Designing an antibody against the HRDC domain of Drosophila exosome complex component 10 homolog

The binder covers a short acidic loop and nearby helical residues on the HRDC domain of exosome complex component 10 homolog from Drosophila melanogaster. Every structure and binding effect described here is computed rather than measured.

Target sequence: DNRQLYALRGIFEWRDATARSEDESYGYVLPNHMMLQIAESLPREMQGILACCNPIPPLVRQQLHTLHQIVLKARDQPLVK

Starting antibody Fv: VH: QVQLVQSGAEVKKPGSSVKVSCKASGYTFPTYYISWVRQAPGQGLEWMGRIYPKNGETNYAQKFQGRVTITADKSTSTAYMELSSLRSEDTAVYYCAREKRLLTGGWRISYWGQGTTVTVSS VL: QSVLTQPPSASGTPGQRVTISCSGSSSKVGSLGINWYQQLPGTAPKLLIYDNNYRYRGVPDRFSGSKSGTSASLAISGLQSEDEADYYCAASDSSGIDTVFGGGIKLTVL

Predicted structure:
């Protein structure tokens, strides 16, 4: 749904910005399959984000609050068919 | 956007010293290591040492210990490498490069300067 | 004597997959990861792969890296003429402090 797409866009942008600022590859910041899992499940809690990550990427652990805010903002979008 | 711009080519006599500068831009200079790598004509890459500009700590390759001095000036975002007691075999292109220590403990260079040719001849 | 050993040259034709190797002198050399650099003629090196298999940003996905034991490999699929360059592996030495480079391998695209 549109909330999942909103989350995917936000996480993608976060990953891109983080990769540049930390000078790391995209796969190091957050592998694609984990990014898709987070966007699909739209976890309400930080622990739900971590559950999508096995193993947990170090930068996800460091910036969990930021990632959580991205997901919460996506959850608050109006549903569109 | 990250850029390392080095000083120009030098011609030196044996026994003298050379100091090459490396001006950094596009990032927070003190928070990344600057390393120096040289390449003799037709030969491979040789790591010389590094500095952490935030606190000035250095590591030098054993081959250059006692002849190389690496410094940094945070106010100008510039690193320097000085090599003394020059010999003809020191003729090479000298590169500065931004180096990061990874969480694994390993090291990785990401950005390189354009290189500075130093020729040592009598 | 080089701590990281590479063959001096390799060649391939456009579209081919080529593999470039790098061997450490001991199990401690490269234990903290192997990096790969490309040096086009007349230019500074650039980072391709780090920590064995992470592709640096902007590097085409036809470049890949792997490591098994003391041996590391850089694979280039869909070989292109602009891939003609020198390729260097790099690692931390046994102390984990110094950076060391392999001797480099000249890749020719026929």
């Amino acid at each position: 749904d549109n909330r999942q797409l909103y989350a995917l866009r936000g996480i993608f942008e976060w990953r891109d910005a983080t990769a540049r600022s930390e000078d790391e590859s995209y796969g190091y910041v957050l592998p694609n399959h984990m990014m898709l899992q987070i966007a699909e499940s739209l976890p309400r809690e930080m622990q739900g984000i971590l559950a999508c990550c096995n193993p947990i990427p170090p930068l996800v652990r460091q910036q969990l609050h930021t990632l959580h805010q991205i997901v919460l903002k996506a959850r608050d979008q109006p549903l569109v068919k | 956007q990250v850029q390392l711009v080095q000083s120009g080519a030098e011609v030196k006599k044996p026994g003298s010293s050379v100091k090459v500068s490396c001006k950094a831009s596009g990032y927070t200079f003190p928070t990344y290591y600057i390393s120096w790598v040289r390449q003799a004509p037709g030969q491979g890459l040789e790591w010389m040492g590094r500095i952490y500009p935030k606190n000035g700590e250095t590591n030098y390759a054993q081959k250059f210990q006692g002849r190389v001095t690496i410094t940094a000036d945070k106010s100008t975002s510039t690193a320097y490498m000085e090599l003394s007691s020059l010999r003809s075999e020191d003729t090479a292109v000298y590169y500065c490069a931004r180096e990061k220590r990874l969480l694994t403990g390993g090291w990785r260079i990401s950005y390189w300067g354009q290189g500075t040719t130093v020729t040592v001849s009598s | 004597q080089s701590v990281l050993t590479q063959p001096p040259s390799a060649s391939g034709t456009p579209g081919q997959r080529v593999t470039i190797s790098c061997s450490g002198s001991s199990s401690k050399v490269g234990s903290l990861g192997i990096n790969w650099y490309q040096q086009l003629p007349g230019t500074a090196p650039k980072l391709l792969i780090y920590d064995n298999n992470y592709r640096y940003r902007g590097v085409p996905d036809r470049f890949s890296g792997s490591k098994s034991g003391t041996s590391a490999s850089l694979a280039i699929s869909g070989l292109q003429s602009e891939d003609e360059a020198d390729y260097y592996c790099a690692a931390s030495d046994s102390s984990g402090i110094d950076t060391v480079f392999g001797g480099g391998i000249k890749l020719t695209v026929l």

Binder residues carry H: for the heavy chain or L: for the light, numbered sequentially along each chain, while target residues have no prefix. Each candidate is made from, and compared with, the working design, meaning the best so far.

Evaluate serine in place of H:Arg108: better binder, worse binder, or equivalent? Prediction: a far worse binder. In CDR-H3, the arginine forms a salt bridge with Asp23 and a hydrogen bond to its backbone. Serine is short and uncharged, so it probably cannot supply that pairing, and no reliable bound structure emerges.

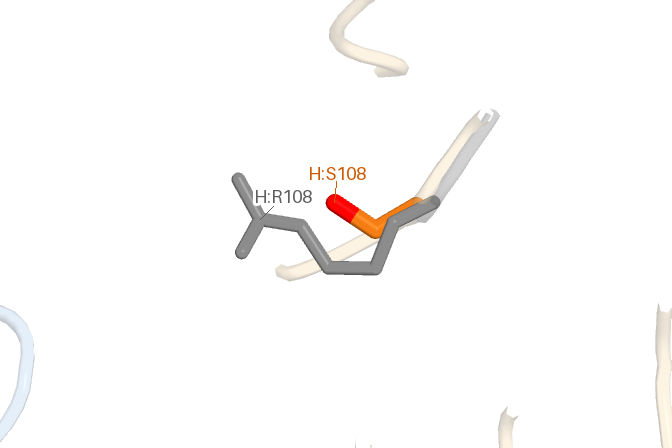
Serine in place of H:Arg108, with the old binder overlaid on the new pose; close-ups show old side chains gray, new ones orange and any nearby target residues blue. Here and below, any dashes link polar atoms that lie close in one sampled model; some don't hold up in repeat predictions, and the text doesn't count them.

Is binding lost with threonine in place of H:Pro30 and lysine in place of H:Arg108? Prediction: yes, binding declines. The CDR-H1 proline has no stable target contact, whereas the arginine holds Asp23. Lysine keeps the charge but lacks arginine's broad hydrogen-bonding group. That may matter, but the complex is uncertain and two mutations come together.

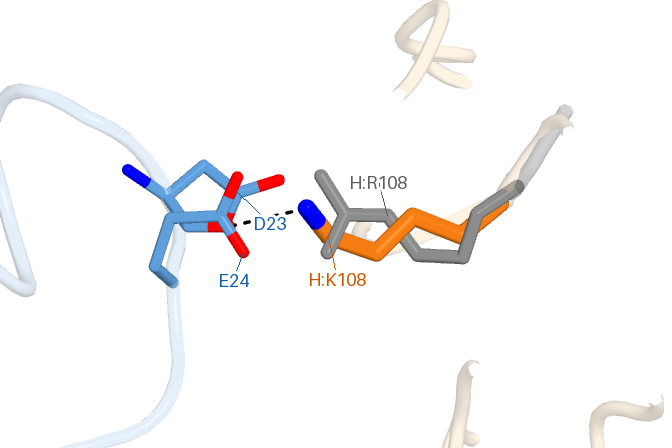
Lysine in place of H:Arg108, with target Asp23 and Glu24.

What happens to binding with serine in place of H:Lys54 and serine in place of L:Gly96? Prediction: it probably deteriorates. Neither original residue, in CDR-H2 and CDR-L3 respectively, steadily touches the target, and the candidate cannot be placed reliably. The contacts leave this decline unexplained.

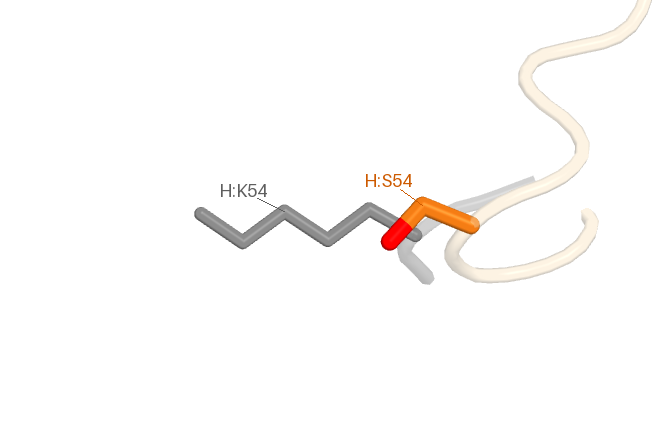
Serine in place of H:Lys54, with no target residue nearby.

Would glycine in place of H:Glu57 and phenylalanine in place of L:Val29 strengthen the grip? Prediction: no, they weaken it. These CDR-H2 and CDR-L1 positions have no lasting target contacts, and the new arrangement is uncertain. Added flexibility or bulk might disturb the loops, but that is conjecture.

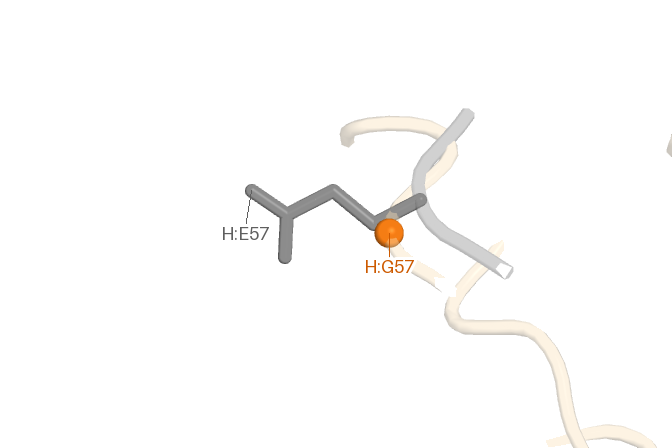
Glycine in place of H:Glu57, with no target residue nearby.

Evaluate lysine in place of H:Arg108 and asparagine in place of L:Lys28: better, worse, or equivalent? Prediction: a worse binder. L:Lys28, in CDR-L1, has no steady target partner, so suspicion falls on the arginine's bonds to Asp23. The complex is too uncertain to confirm this, and neither mutation is isolated.

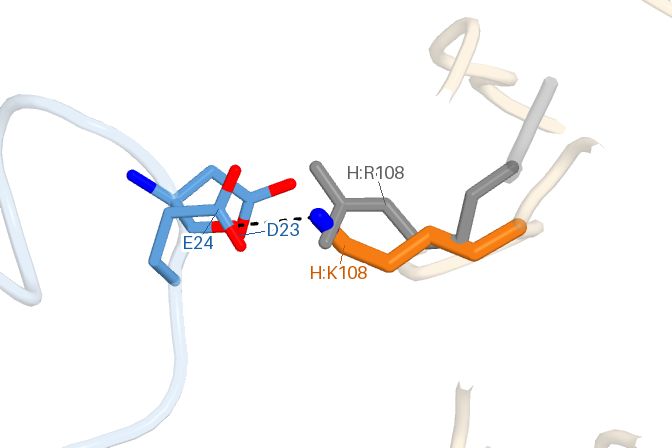
Lysine in place of H:Arg108, beside target Asp23 and Glu24.

Is binding lost with arginine in place of L:Tyr50? Prediction: yes, it declines sharply. This framework tyrosine lies against Glu24 and Ser25, hydrogen bonding to Glu24 and the Ser25 backbone. Arginine yields no dependable binding arrangement, suggesting that positive charge cannot replace the fit of the ring and hydroxyl, even beside an acidic loop.

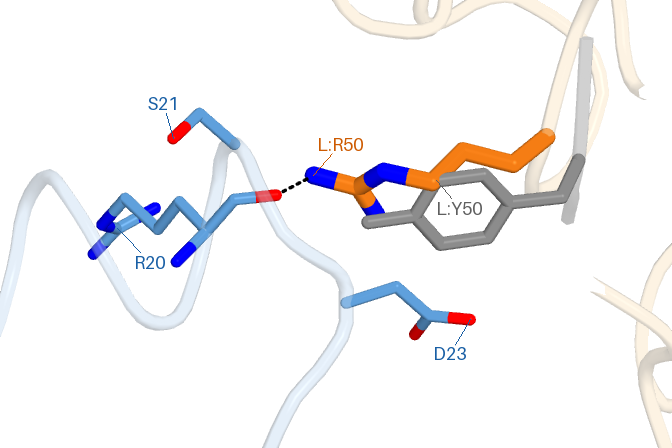
Arginine in place of L:Tyr50, with the old binder overlaid on the new pose and target Arg20, Ser21 and Asp23 drawn.

What happens when the binder carries methionine in place of L:Arg57? Prediction: binding probably deteriorates. This CDR-L2 arginine forms a salt bridge with Asp23, hydrogen bonds to the Ala19 and Glu24 backbones, and rests against Ala19, Arg20 and Tyr26. Methionine's placement is unclear, but it offers length without the charge or hydrogen-bond donors that the site seems to need.

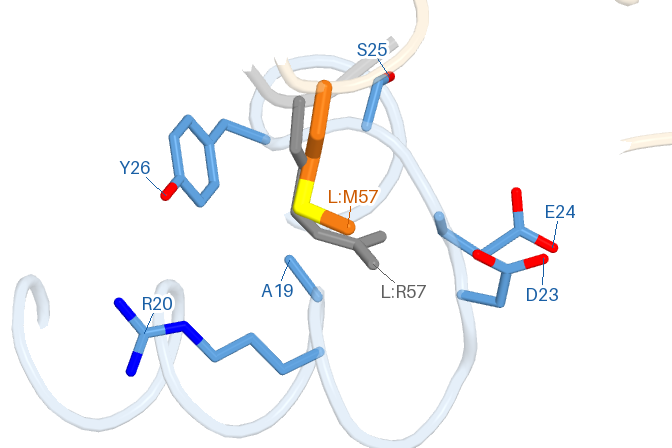
Methionine in place of L:Arg57, with target Ala19, Arg20 and Asp23 through Tyr26.

Would histidine in place of L:Tyr50 and lysine in place of L:Tyr54 tighten the grip? Prediction: no, they weaken it greatly. The first tyrosine holds Glu24 and Ser25, while the second, in CDR-L2, lies against Gly27 and Tyr28. Histidine has less reach and lysine has no ring, so both patches may suffer. No convincing complex emerges to apportion the damage.

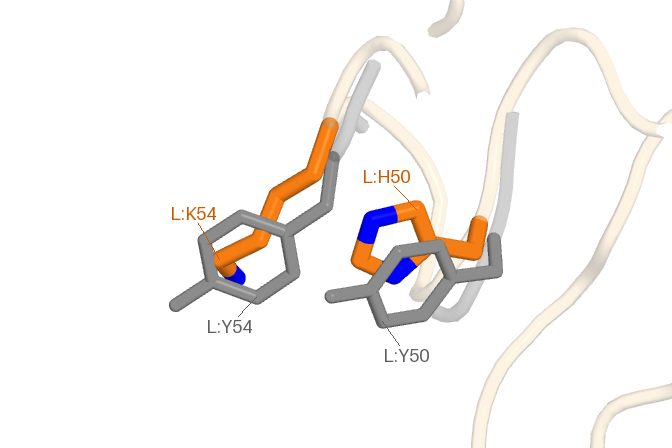
Histidine in place of L:Tyr50 and lysine in place of L:Tyr54, with the old binder overlaid on the new pose and no target residue nearby.

Evaluate phenylalanine in place of H:Tyr32 and alanine in place of L:Gly30: better, worse, or equivalent? Prediction: a better binder. The CDR-H1 ring still touches Asp23 but gives up a hydrogen bond to the Ser21 backbone, which appears dispensable. The CDR-L1 position has no steady contact before or after. Credit cannot be divided here, and both mutations enter the working design.

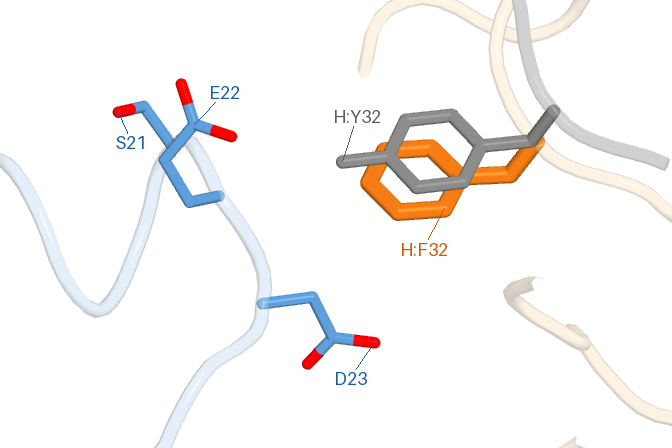
Phenylalanine in place of H:Tyr32, with target Ser21, Glu22 and Asp23.

Is binding lost with lysine in place of H:Arg108 alone? Prediction: yes, it declines sharply. Without the arginine that holds the side chain and backbone of Asp23, the binder has no trustworthy placement. This isolated mutation suggests that the shape and hydrogen bonding of the guanidinium group matter beyond its charge.

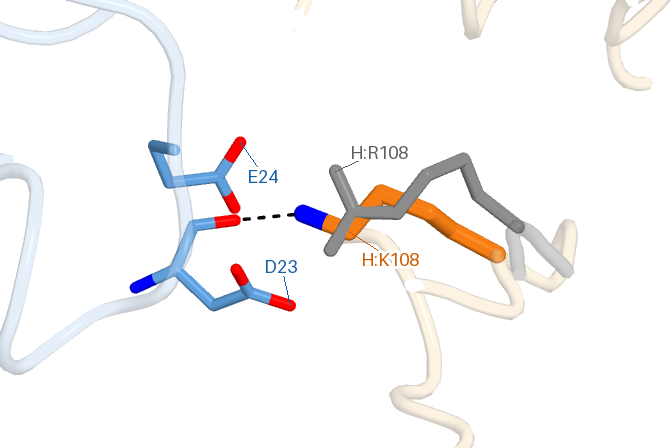
Lysine in place of H:Arg108, near target Asp23 and Glu24.

What happens to binding with arginine in place of L:Ile97 and serine in place of L:Thr99? Prediction: it probably stays level. Neither CDR-L3 position steadily engages the target before or after, which may explain the tolerance. The working design is unchanged.

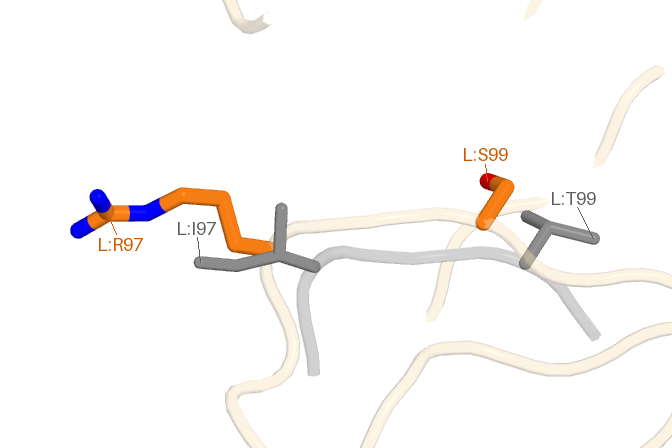
Arginine in place of L:Ile97 and serine in place of L:Thr99, with no target residue nearby.

Would threonine in place of H:Pro30 and lysine in place of H:Arg108 strengthen the current working design's grip? Prediction: no, they weaken it. Threonine, like proline, makes no steady contact. Lysine keeps both bonds to Asp23, presses against it and adds a salt bridge to Glu24. H:Phe32 also gains contact with Glu22, and L:Tyr50 a hydrogen bond to Ser25. These richer contacts do not explain the decline.

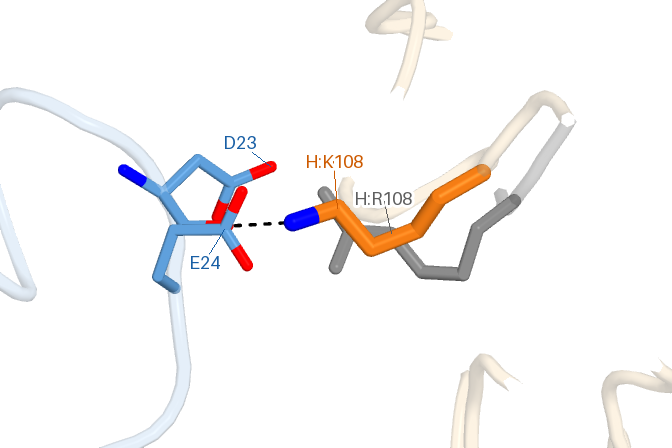
Lysine in place of H:Arg108, shown with target Asp23 and Glu24.

Evaluate tyrosine in place of H:Phe32 and lysine in place of H:Arg108: better, worse, or equivalent? Prediction: a worse binder. Both replaced residues contact Asp23, and their successors cannot be positioned with confidence. Lysine alone is already unfavorable, so this says little about tyrosine.

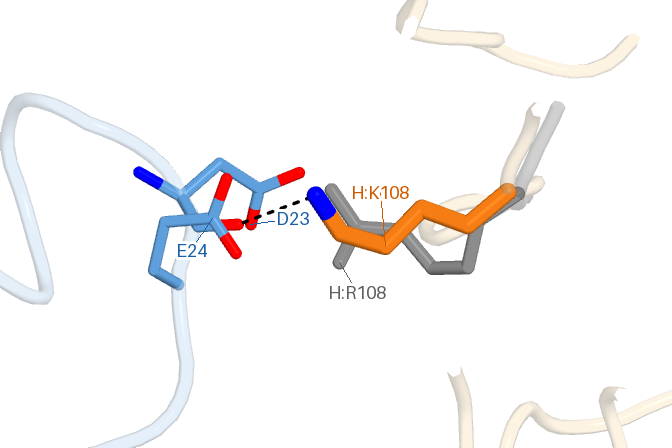
Lysine in place of H:Arg108, alongside target Asp23 and Glu24.

Is binding lost with threonine in place of H:Pro30 and serine in place of L:Asn53? Prediction: no, it improves. Neither position, in CDR-H1 and CDR-L2 respectively, steadily touches the target before or after, but H:Phe32 now reaches Glu22. An indirect adjustment of the loops is plausible, though neither mutation can take sole credit. Both join the working design.

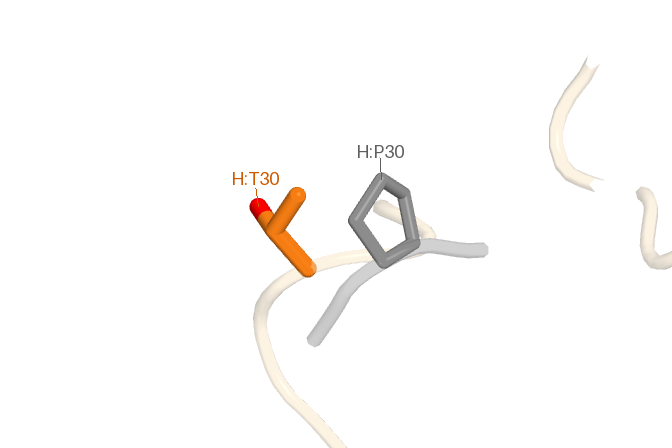
Threonine in place of H:Pro30, with no target residue nearby.

What happens when the binder carries tyrosine in place of H:Phe32 alone? Prediction: binding probably deteriorates. The ring stays against Asp23 but leaves Glu22, and H:Lys100 in CDR-H3 loses its salt bridge to Glu22. Only a hydroxyl is added, so that group apparently hinders the fit around this glutamate.

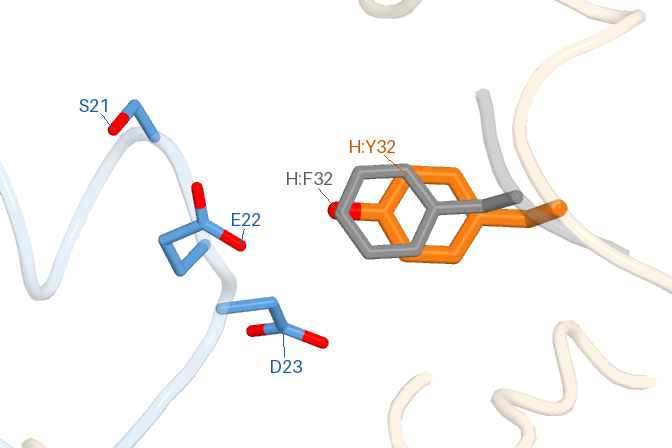
Tyrosine in place of H:Phe32, with target Ser21, Glu22 and Asp23.

Would tyrosine in place of H:Phe32 and arginine in place of L:Ile97 strengthen binding? Prediction: no, the grip weakens. The same Glu22 contacts disappear, and H:Leu103 in CDR-H3 loses contact with Pro58. The arginine, like isoleucine, finds no steady partner. Given its effect alone, tyrosine is the likelier cause.

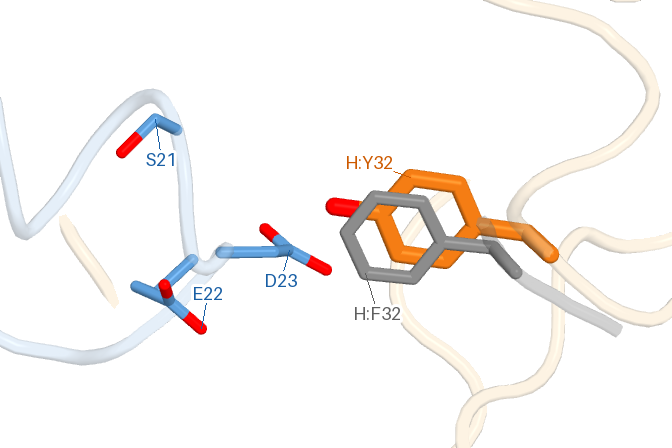
Tyrosine in place of H:Phe32, beside target Ser21, Glu22 and Asp23.

Evaluate phenylalanine in place of L:Tyr54: better, worse, or equivalent? Prediction: a worse binder. Either ring lies against Gly27 and Tyr28. Elsewhere, H:Arg108 gains packing against Asp23 and a salt bridge to Glu24, while H:Phe32 loses Glu22. The hydroxyl may influence how the binder sits, but these mixed changes offer no clear explanation.

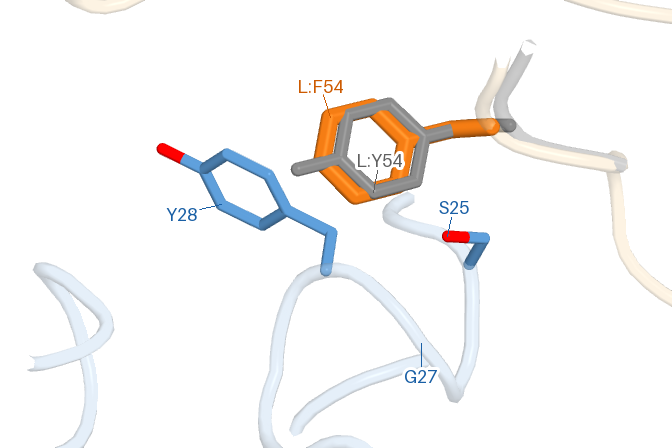
Phenylalanine in place of L:Tyr54, with target Ser25, Gly27 and Tyr28.

Is binding lost with lysine in place of H:Arg98? Prediction: no, it improves slightly. At this CDR-H3 position, both residues rest against Asp23 and form a salt bridge with it. The slimmer lysine may fit more easily, though the unchanged contacts do not establish this. The working design takes the mutation.

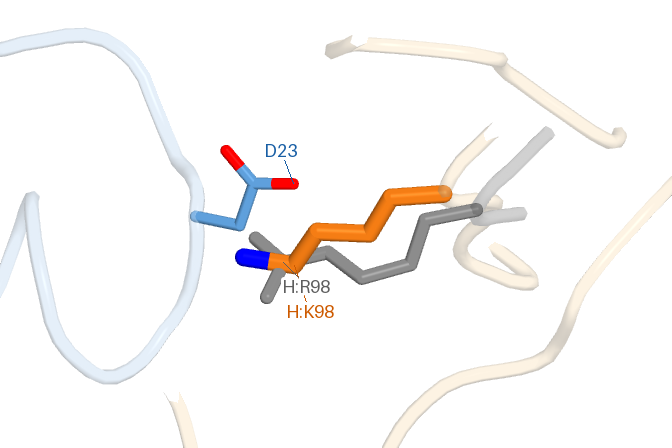
Lysine in place of H:Arg98, with target Asp23.

The best design overall combines H:Thr30, H:Phe32, H:Lys98, L:Ala30 and L:Ser53. It is predicted to bind far better than the starting antibody, with moderate confidence in the modelled interface.

Final sequence: VH: QVQLVQSGAEVKKPGSSVKVSCKASGYTFTTFYISWVRQAPGQGLEWMGRIYPKNGETNYAQKFQGRVTITADKSTSTAYMELSSLRSEDTAVYYCAKEKRLLTGGWRISYWGQGTTVTVSS VL: QSVLTQPPSASGTPGQRVTISCSGSSSKVASLGINWYQQLPGTAPKLLIYDNSYRYRGVPDRFSGSKSGTSASLAISGLQSEDEADYYCAASDSSGIDTVFGGGIKLTVL

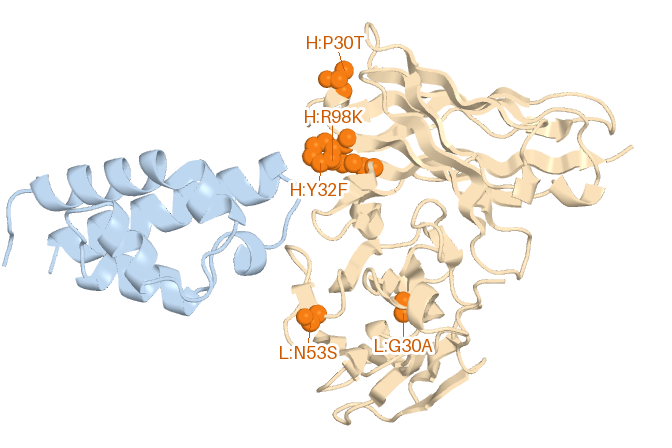
The whole final complex, with the target pale blue, the binder pale orange and side chains that differ from the start as orange spheres.

The predictions favor a binder that surrounds Asp23 with positive charge and hydrogen-bond donors. They favor arginine at H:108 and L:57, where it also bonds to the target backbone, and slightly prefer lysine at H:98. H:Ser110 and L:Tyr56 hydrogen bond to Asp23, H:Lys100 pairs with Glu22 and Glu24, and H:Leu103 touches Pro58, although no candidate tests these residues.

Around that charged center, the predictions favor particular rings: phenylalanine at H:32 against Glu22 and Asp23, tyrosine at L:50 for Glu24 and Ser25, and tyrosine at L:54 against Gly27 and Tyr28. They argue against serine or lysine at H:108, methionine at L:57 and arginine at L:50. Avoid treating similar side chains as interchangeable, since lysine for arginine and phenylalanine for tyrosine are each predicted to help at one position and hurt at another.